# Fitting a minibinder to a methionine-rich helical surface

How do you grip a surface rich in methionine? Its side chain is greasy but flexible, so it offers plenty to bury and little fixed shape to match. That is the problem at this site on a DUF2383 domain-containing protein from Eubacteriales, where methionines share a mostly helical face with aromatic, polar and charged residues.

Target sequence: MDNSTKKLLEECSVGCKMGIESMEQVQHHVTDTKIAATIEKSCSKHKELEEEISKILLRAGQPEKEPGVMVSTFSWMTTGVKMMTGEDENKQAVKIIMNGCNMGTQSITEAMHQCKDASSESISIAKKLIGMEENLRDDMQKYL

Starting minibinder, 64 residues: MSPEERAAWAVALFWVWYDAYRHGKDFPPTNDEEAERFLSDPDNERAFRAALERARDFVEDLKQ

Predicted structure:
Amino acid sequence: MDNSTKKLLEECSVGCKMGIESMEQVQHHVTDTKIAATIEKSCSKHKELEEEISKILLRAGQPEKEPGVMVSTFSWMTTGVKMMTGEDENKQAVKIIMNGCNMGTQSITEAMHQCKDASSESISIAKKLIGMEENLRDDMQKYL
Amino acid sequence: MSPEERAAWAVALFWVWYDAYRHGKDFPPTNDEEAERFLSDPDNERAFRAALERARDFVEDLKQ
């Protein structure tokens, strides 16, 4: 596996793991069933993609970063936000997820520009992840 | 510290940490003590100060 392919896949893996964690933490505060179902669908798609990436990296003998630190840091951040929030936690969840989608799209796009010589498989995965972020953002936007 | 300012601090810290983590740097904060240690690094503190204005705007938007 060349370095550009490895770097792009690692960035996609981190993006999936952060997205999964964000959705799972935010889900605790969602009461609207349509919003919850939308988040659950996207979370499932991110988990499937992360498993695909994990298998490719494992076959290439590449280690993955541990997710536990991401979980703790994100949980600490959401606790701070919760302390100031009002009654509409559904809208807050929507806005947090939309911000995460924008961050993810930007991060993966930057990685693709840095890794133009990466394998077609890794580029396809990156494009799929961007599409998933864009779809989730569009779906969440309806609930603003 | 008000709840709003604390939320803005937490968001800004998360954004700065996330960027550093993606580049293989720095121990991320999981509590207030670790947050103080993270910010004791001048580069992290500078990045945090730059991010705090945007974090305040984001937190204000969350209230709506």

All structures and binding outcomes here are computed rather than measured, reflecting how a structure prediction model rates each variant's interface. Each variant is built on and compared with the baseline, the best design so far. At first that is the starting design, which the model cannot place on the target with confidence.

## The binder's helices and the loop after helix 1

The first variant makes Ala7Lys and Arg22Leu in binder helix 1, and it is predicted to bind worse. A positive charge appears near one end of the helix and disappears from the other. Neither design docks convincingly, so contacts cannot explain the result.

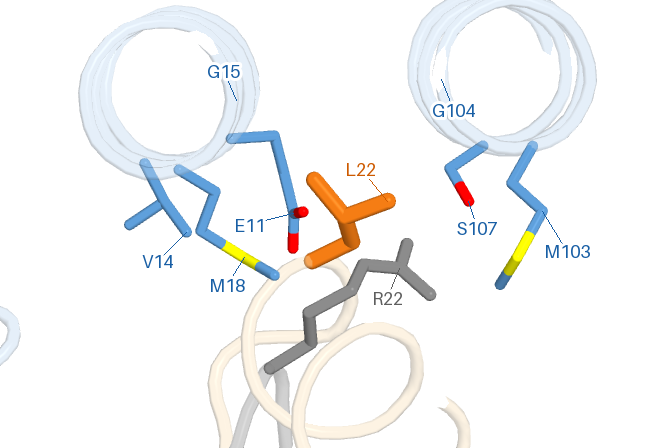
Arg22Leu near target Glu11, Val14 and Ser107, with the old side chain gray, the new one orange and target residues blue. The close-ups each come from a single predicted structure, whose polar contacts are dashed; a bond that most other predictions lack is treated as absent in the text.

Phe14Tyr in helix 1 with Phe58Thr in helix 3 lowers predicted affinity. Both make a hydrophobic position more polar, and threonine also gives up the ring, but there is no reliable pose to show whether that is the reason.

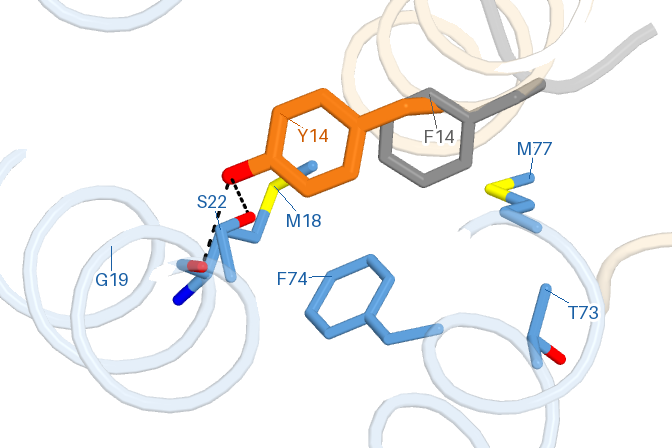
Phe14Tyr beside target Met18, Thr73, Phe74 and Met77.

Pairing Tyr18Ile in helix 1 with Lys63Gly at the end of helix 3 is expected to hurt. An aromatic ring becomes a branched aliphatic group, and a charged side chain vanishes. The binding mode remains uncertain.

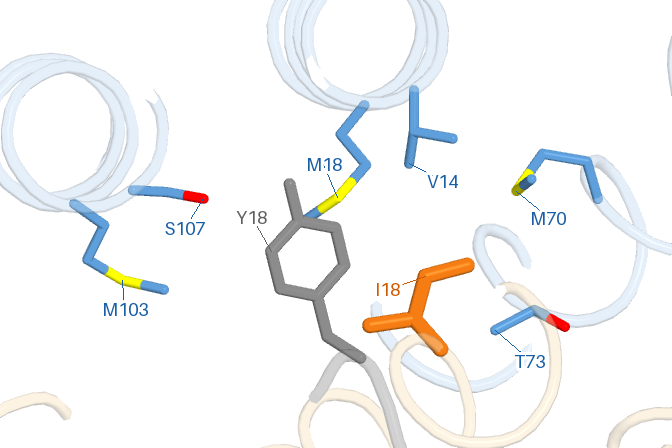
Tyr18Ile among target Val14, Met18, Met70 and Met103.

Arg6Gly and Ala10Met in helix 1, plus Pro28Arg and Asn31Ser in the following loop, make the design less likely to bind, by the model. Adding glycine and removing proline could loosen the backbone, though no dependable contacts are available to test that idea.

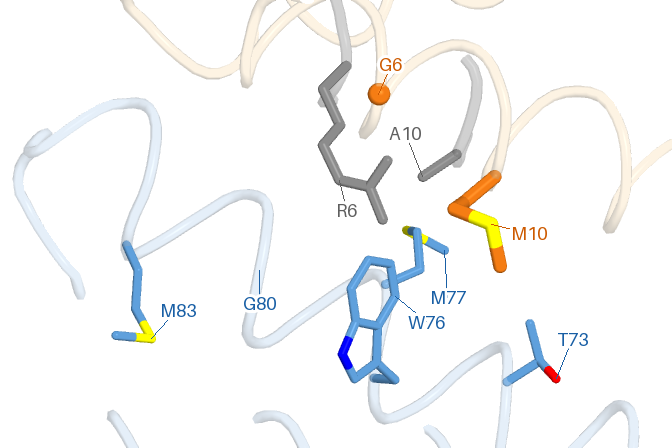
Ala10Met and Arg6Gly near target Trp76, Met77, Gly80 and Met83.

With Glu4Arg in helix 1 and Leu62Tyr in helix 3, the design is expected to be a weaker binder. One change reverses a charge and the other introduces a bulky ring. The model again leaves the placement unresolved.

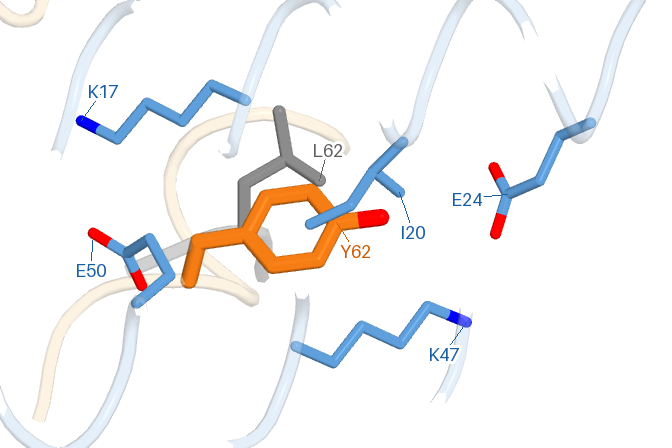
Leu62Tyr near target Lys17, Ile20 and Glu24, with the old binder laid onto the new pose.

Glu4Tyr and Val59Ile, in the same two helices, are also predicted to bind worse. They add nonpolar surface without producing a trustworthy pose. None of the changes so far is kept.

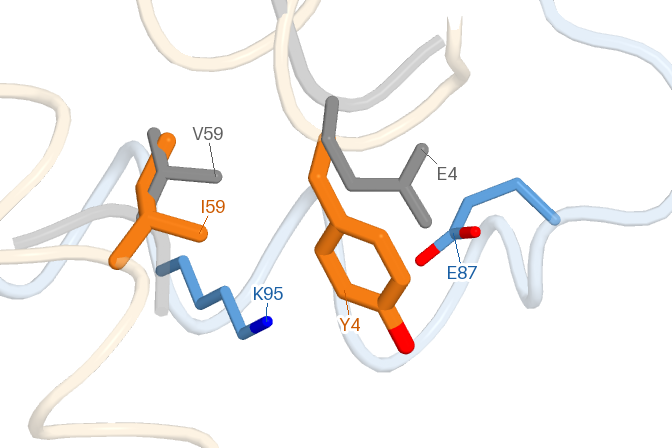
Glu4Tyr and Val59Ile with target Glu87 and Lys95, the old binder overlaid on the new pose.

Trp15Tyr in helix 1 and Pro29Leu in the loop give a far higher predicted affinity. The binder now settles into a definite position. Its Tyr15 hydrogen-bonds to target Asn99 and rests against both that residue and Met103, a mixed patch suited to a ring with a polar tip. Binder Leu29 lies against target Thr73 and Trp76 and makes a backbone hydrogen bond to Thr73.

Unlike proline, leucine has a backbone NH and allows more loop conformations, which may help it fit here. The two changes arrive together, so they share the credit, and both enter the baseline.

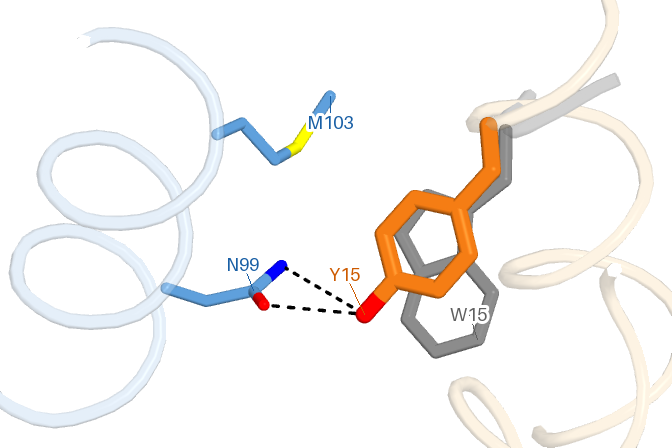
Trp15Tyr against target Asn99 and Met103.

## The loop along target Val69 to Trp76, and the Asn99 patch

The loop changes Phe27Tyr and Pro28Asp are expected to hurt. Binder residue 27 only grazes target Val69 with either ring, while Asp28 gains a contact with Val69 that proline lacks. Elsewhere, binder Asp26 hydrogen-bonds to the Val69 backbone, and binder Trp17 and Thr30 reach target Met18 and Trp76, respectively.

However, binder Leu29 loses its hydrogen bond and packing with target Thr73, and binder Trp9 leaves Trp76. Those losses apparently outweigh the gains.

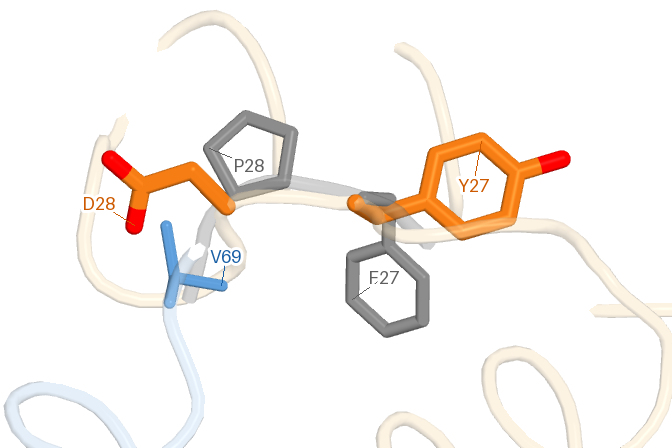
Pro28Asp and Phe27Tyr beside target Val69.

Combining Pro28Asp with the reversion Tyr15Trp lowers predicted affinity as well. Tryptophan keeps the hydrogen bond to target Asn99 and the packing with Asn99 and Met103, and residue 28 has no lasting contact before or after. Binder Thr30 gains target Trp76, but binder Trp9 loses it, binder Phe14 loses target Met103, and Leu29 again gives up its bond to Thr73.

That repeated loss casts suspicion on Pro28Asp, although neither variant isolates it. The surviving pose also suggests that position 15 need not be tyrosine for the binder to dock.

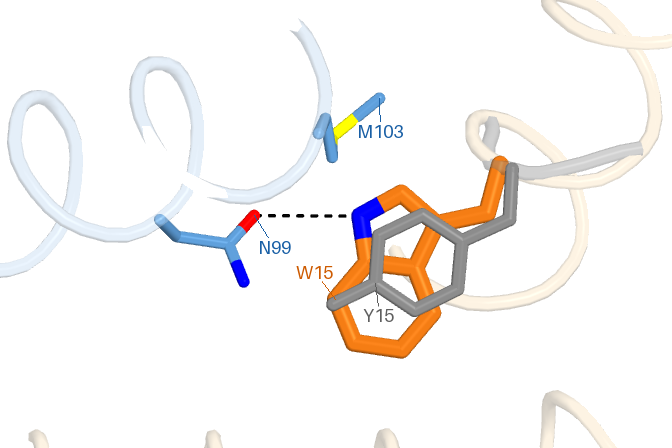
Tyr15Trp next to target Asn99 and Met103.

A variant carrying Tyr15Gln and Trp17Tyr in helix 1 and Asp26Ile and Thr30Trp in the loop is far less likely to bind, by the model, which can no longer place it reliably. In the baseline, binder Trp17 covers target Val69, Met70 and Thr73, Thr30 meets target Val69 and Ser72, and Asp26 just brushes Val69. Shrinking residue 17, crowding position 30 or removing the ring beside target Met103 could each contribute.

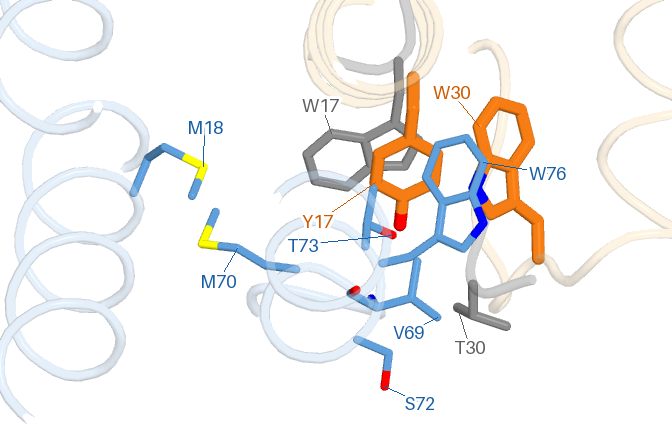
Thr30Trp and Trp17Tyr laid onto the earlier design's pose, near target Val69, Met70, Ser72 and Thr73.

Thr30Ala in the loop with Ala51Ser in helix 3 is predicted to bind better. Alanine keeps threonine's contact with target Ser72 and drops the one with Val69, while binder residue 51 has no consistent target contact in either form. A smaller side chain might let the loop sit more comfortably, but the contacts do not explain the gain. Both changes are carried forward.

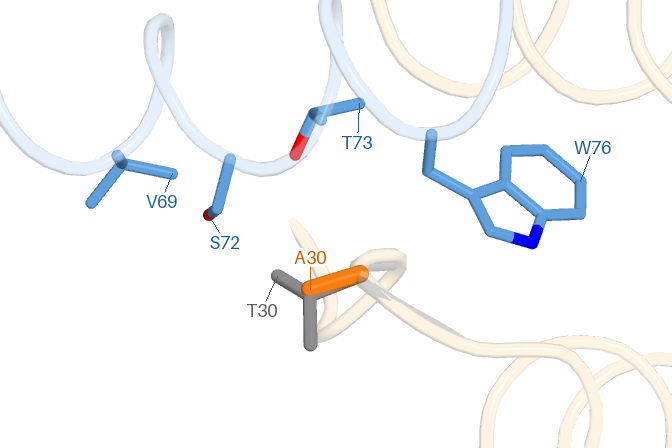
Thr30Ala beside target Val69, Ser72, Thr73 and Trp76.

Predicted affinity falls sharply with Ala30Gln in the loop and Val59Phe in helix 3, and the docking becomes uncertain. Both enlarge a side chain already touching the target, Ala30 at target Ser72 and Val59 at target Met84. Crowding at either spot is plausible.

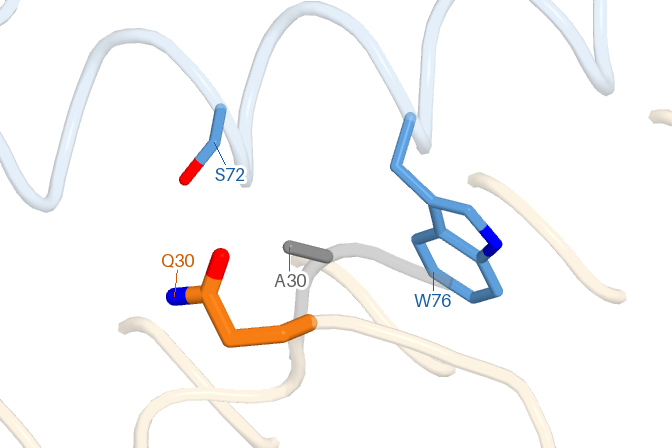
Ala30Gln overlaid on the earlier design's pose, with target Ser72 and Trp76.

## Helix 1 across the target's methionines

Ala10Arg, Tyr18Trp and His23Arg in helix 1, together with Lys25Pro in the loop, are expected to make a stronger binder. Where Ala10 touches only target Trp76, Arg10 also lies along Met77 and Gly80 and hydrogen-bonds to the Trp76 backbone. Arginine's aliphatic stem and hydrogen-donating tip suit that double job. Binder Trp18 presents a larger ring to the same target residues as tyrosine did: Val14, Met18 and Met103. Residue 23 still only skims target Glu11, and Pro25 picks up a faint touch with target Lys65.

Binder Ala7 and Asp61 gain contacts with target Val81 and Lys95, respectively. In exchange, binder Trp17 loses target Val69, Tyr21 loses a hydrogen bond to the target Glu66 backbone, and Arg22 stops packing against target Glu11. Binder Asp19 also comes near the like charge of target Glu110. Arg10 is an appealing explanation for the net gain, but it is not tested alone. All four changes join the baseline.

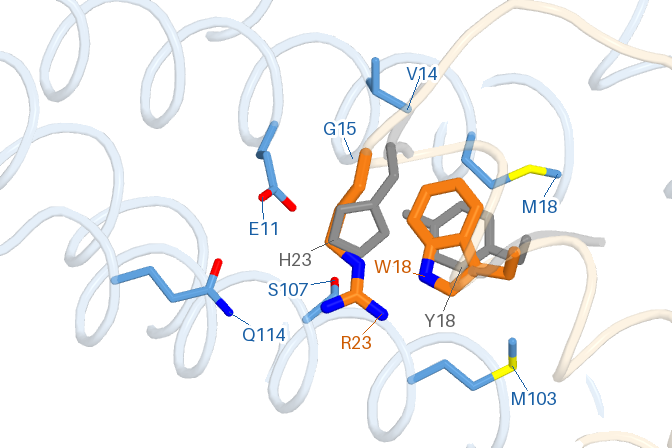
Tyr18Trp and His23Arg with target Glu11, Val14, Met18 and Met103.

Arg10Pro with Tyr15Trp is predicted to bind far worse, and no clear pose remains. Proline cannot reproduce arginine's reach across target Trp76, Met77 and Gly80, and it tends to break a helix. Since an earlier variant docks with Trp15 against Asn99, proline is the likelier cause.

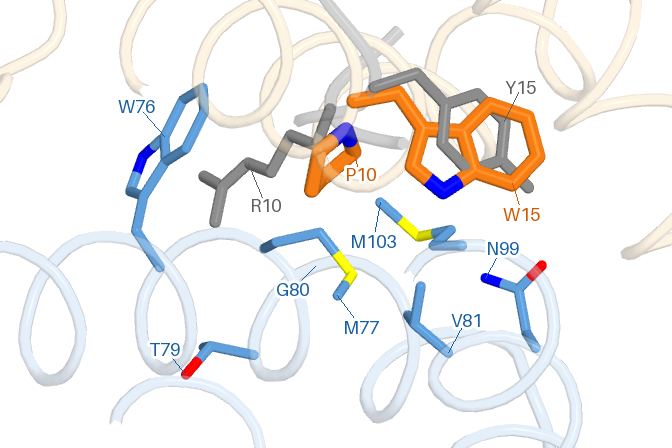
Arg10Pro and Tyr15Trp laid onto the earlier design's pose, near target Trp76, Met77, Asn99 and Met103.

Arg10Gly and the loop reversion Leu29Pro are expected to hurt badly, leaving the binder without a dependable placement. Glycine removes the side chain that bonds to target Trp76, and proline would probably disrupt the loop's backbone bond to Thr73. Both original residues also lean on Trp76, so this variant may undermine one patch from two directions.

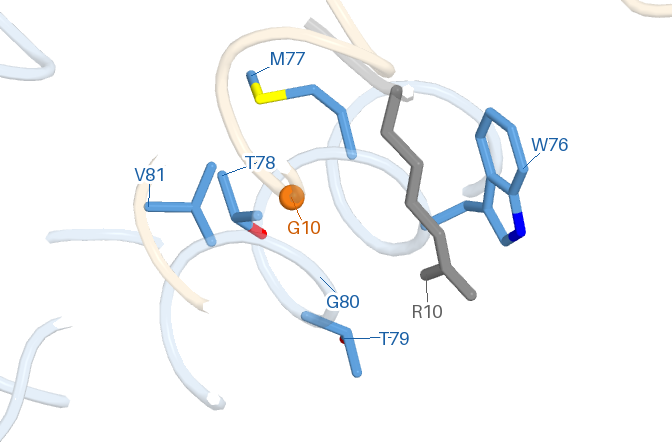
Arg10Gly overlaid on the earlier design's pose, beside target Trp76, Met77 and Gly80.

Glu4Leu, Phe14Trp and Tyr15Pro in helix 1, with Val59Glu in helix 3, give a much lower predicted affinity and an unresolved complex. In the baseline, binder Phe14 nestles among target Met18, Thr73, Phe74, Met77 and Met103, where tryptophan may not fit. Pro15 cannot offer tyrosine's hydrogen bond to Asn99 and could kink the helix, while Glu59 would put a charge against target Met84. Glu4 hardly reaches Met84, making its replacement the least obvious suspect.

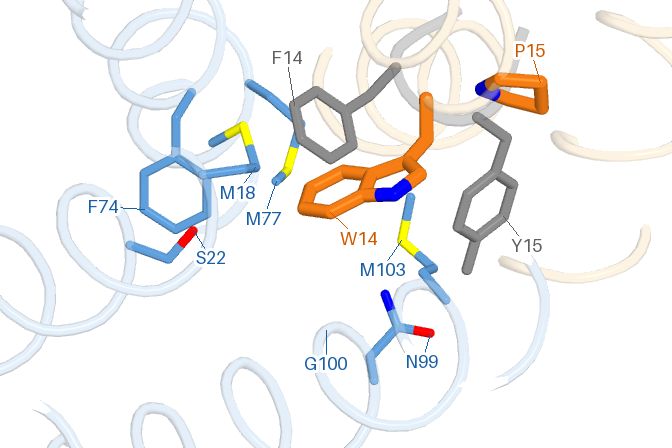
Phe14Trp and Tyr15Pro laid onto the earlier design's pose, among target Met18, Phe74, Met77, Asn99 and Met103.

With Tyr21Leu in helix 1 and Asn31Tyr in the loop, the design is expected to be a far weaker binder, and its position becomes uncertain. Baseline Tyr21 spans target Val14, Lys65, Val69 and Met70 and makes a backbone hydrogen bond to Lys65. Leucine may be too short to cover that span. Asn31 only brushes target Trp76, but a large ring there could also disturb the loop. The baseline stands.

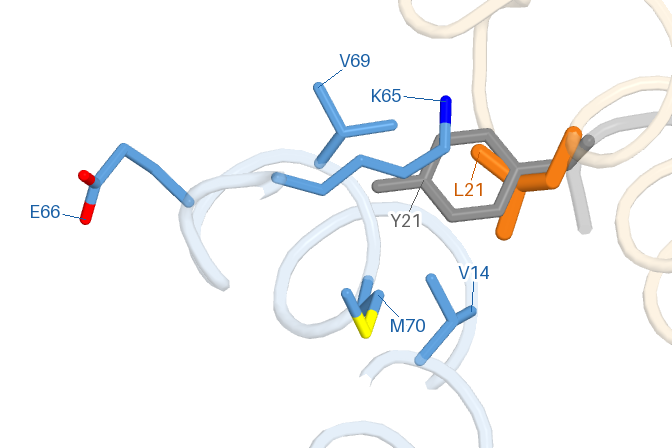
Tyr21Leu overlaid on the earlier design's pose, near target Val14, Lys65, Val69 and Met70.

## The interface as a whole

The best design carries Ala10Arg, Trp15Tyr, Tyr18Trp, His23Arg, Lys25Pro, Pro29Leu, Thr30Ala and Ala51Ser. It has a confidently modelled interface and is predicted to bind far better than the start.

Its sequence: MSPEERAAWRVALFYVWWDAYRRGPDFPLANDEEAERFLSDPDNERAFRASLERARDFVEDLKQ

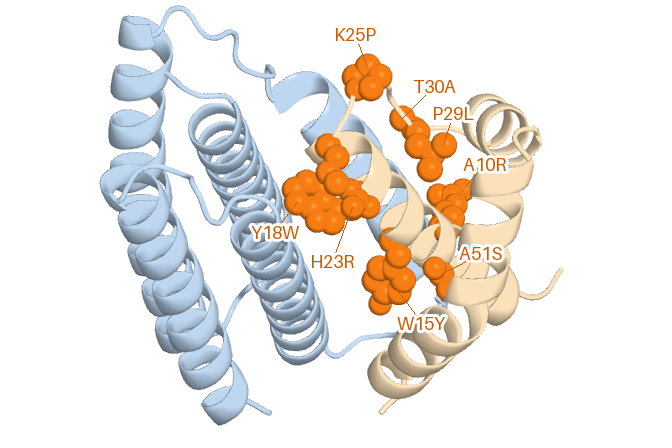
The whole final complex, with the target pale blue, the binder pale orange and side chains that differ from the start as orange spheres.

The predictions favor an aromatic face on binder helix 1, with Phe14, Trp17, Trp18 and Tyr21 covering the target's methionines and their neighbors. Polar groups flank these rings: a hydrogen-bonding aromatic at position 15 for target Asn99, a long donor at position 10 for the Trp76 backbone, and Arg22 for salt bridges with target Glu11 and Glu110. Target Trp76 is enclosed by binder Trp9, Arg10, Leu13, Leu29 and Ala35. On helix 3, nonpolar Phe58, Val59 and Leu62 cover the area around target Val81, Met84, Lys95 and Ile96.

In the loop, the model favors leucine at position 29, with its backbone bond to target Thr73, and a small residue at 30. Because every variant combines changes, the things to avoid are inferences: proline within helix 1, glycine at 10, aspartate at 28, proline at 29, bulk at 30, bulk or charge at 59, and smaller replacements for the aromatic residues that face the target.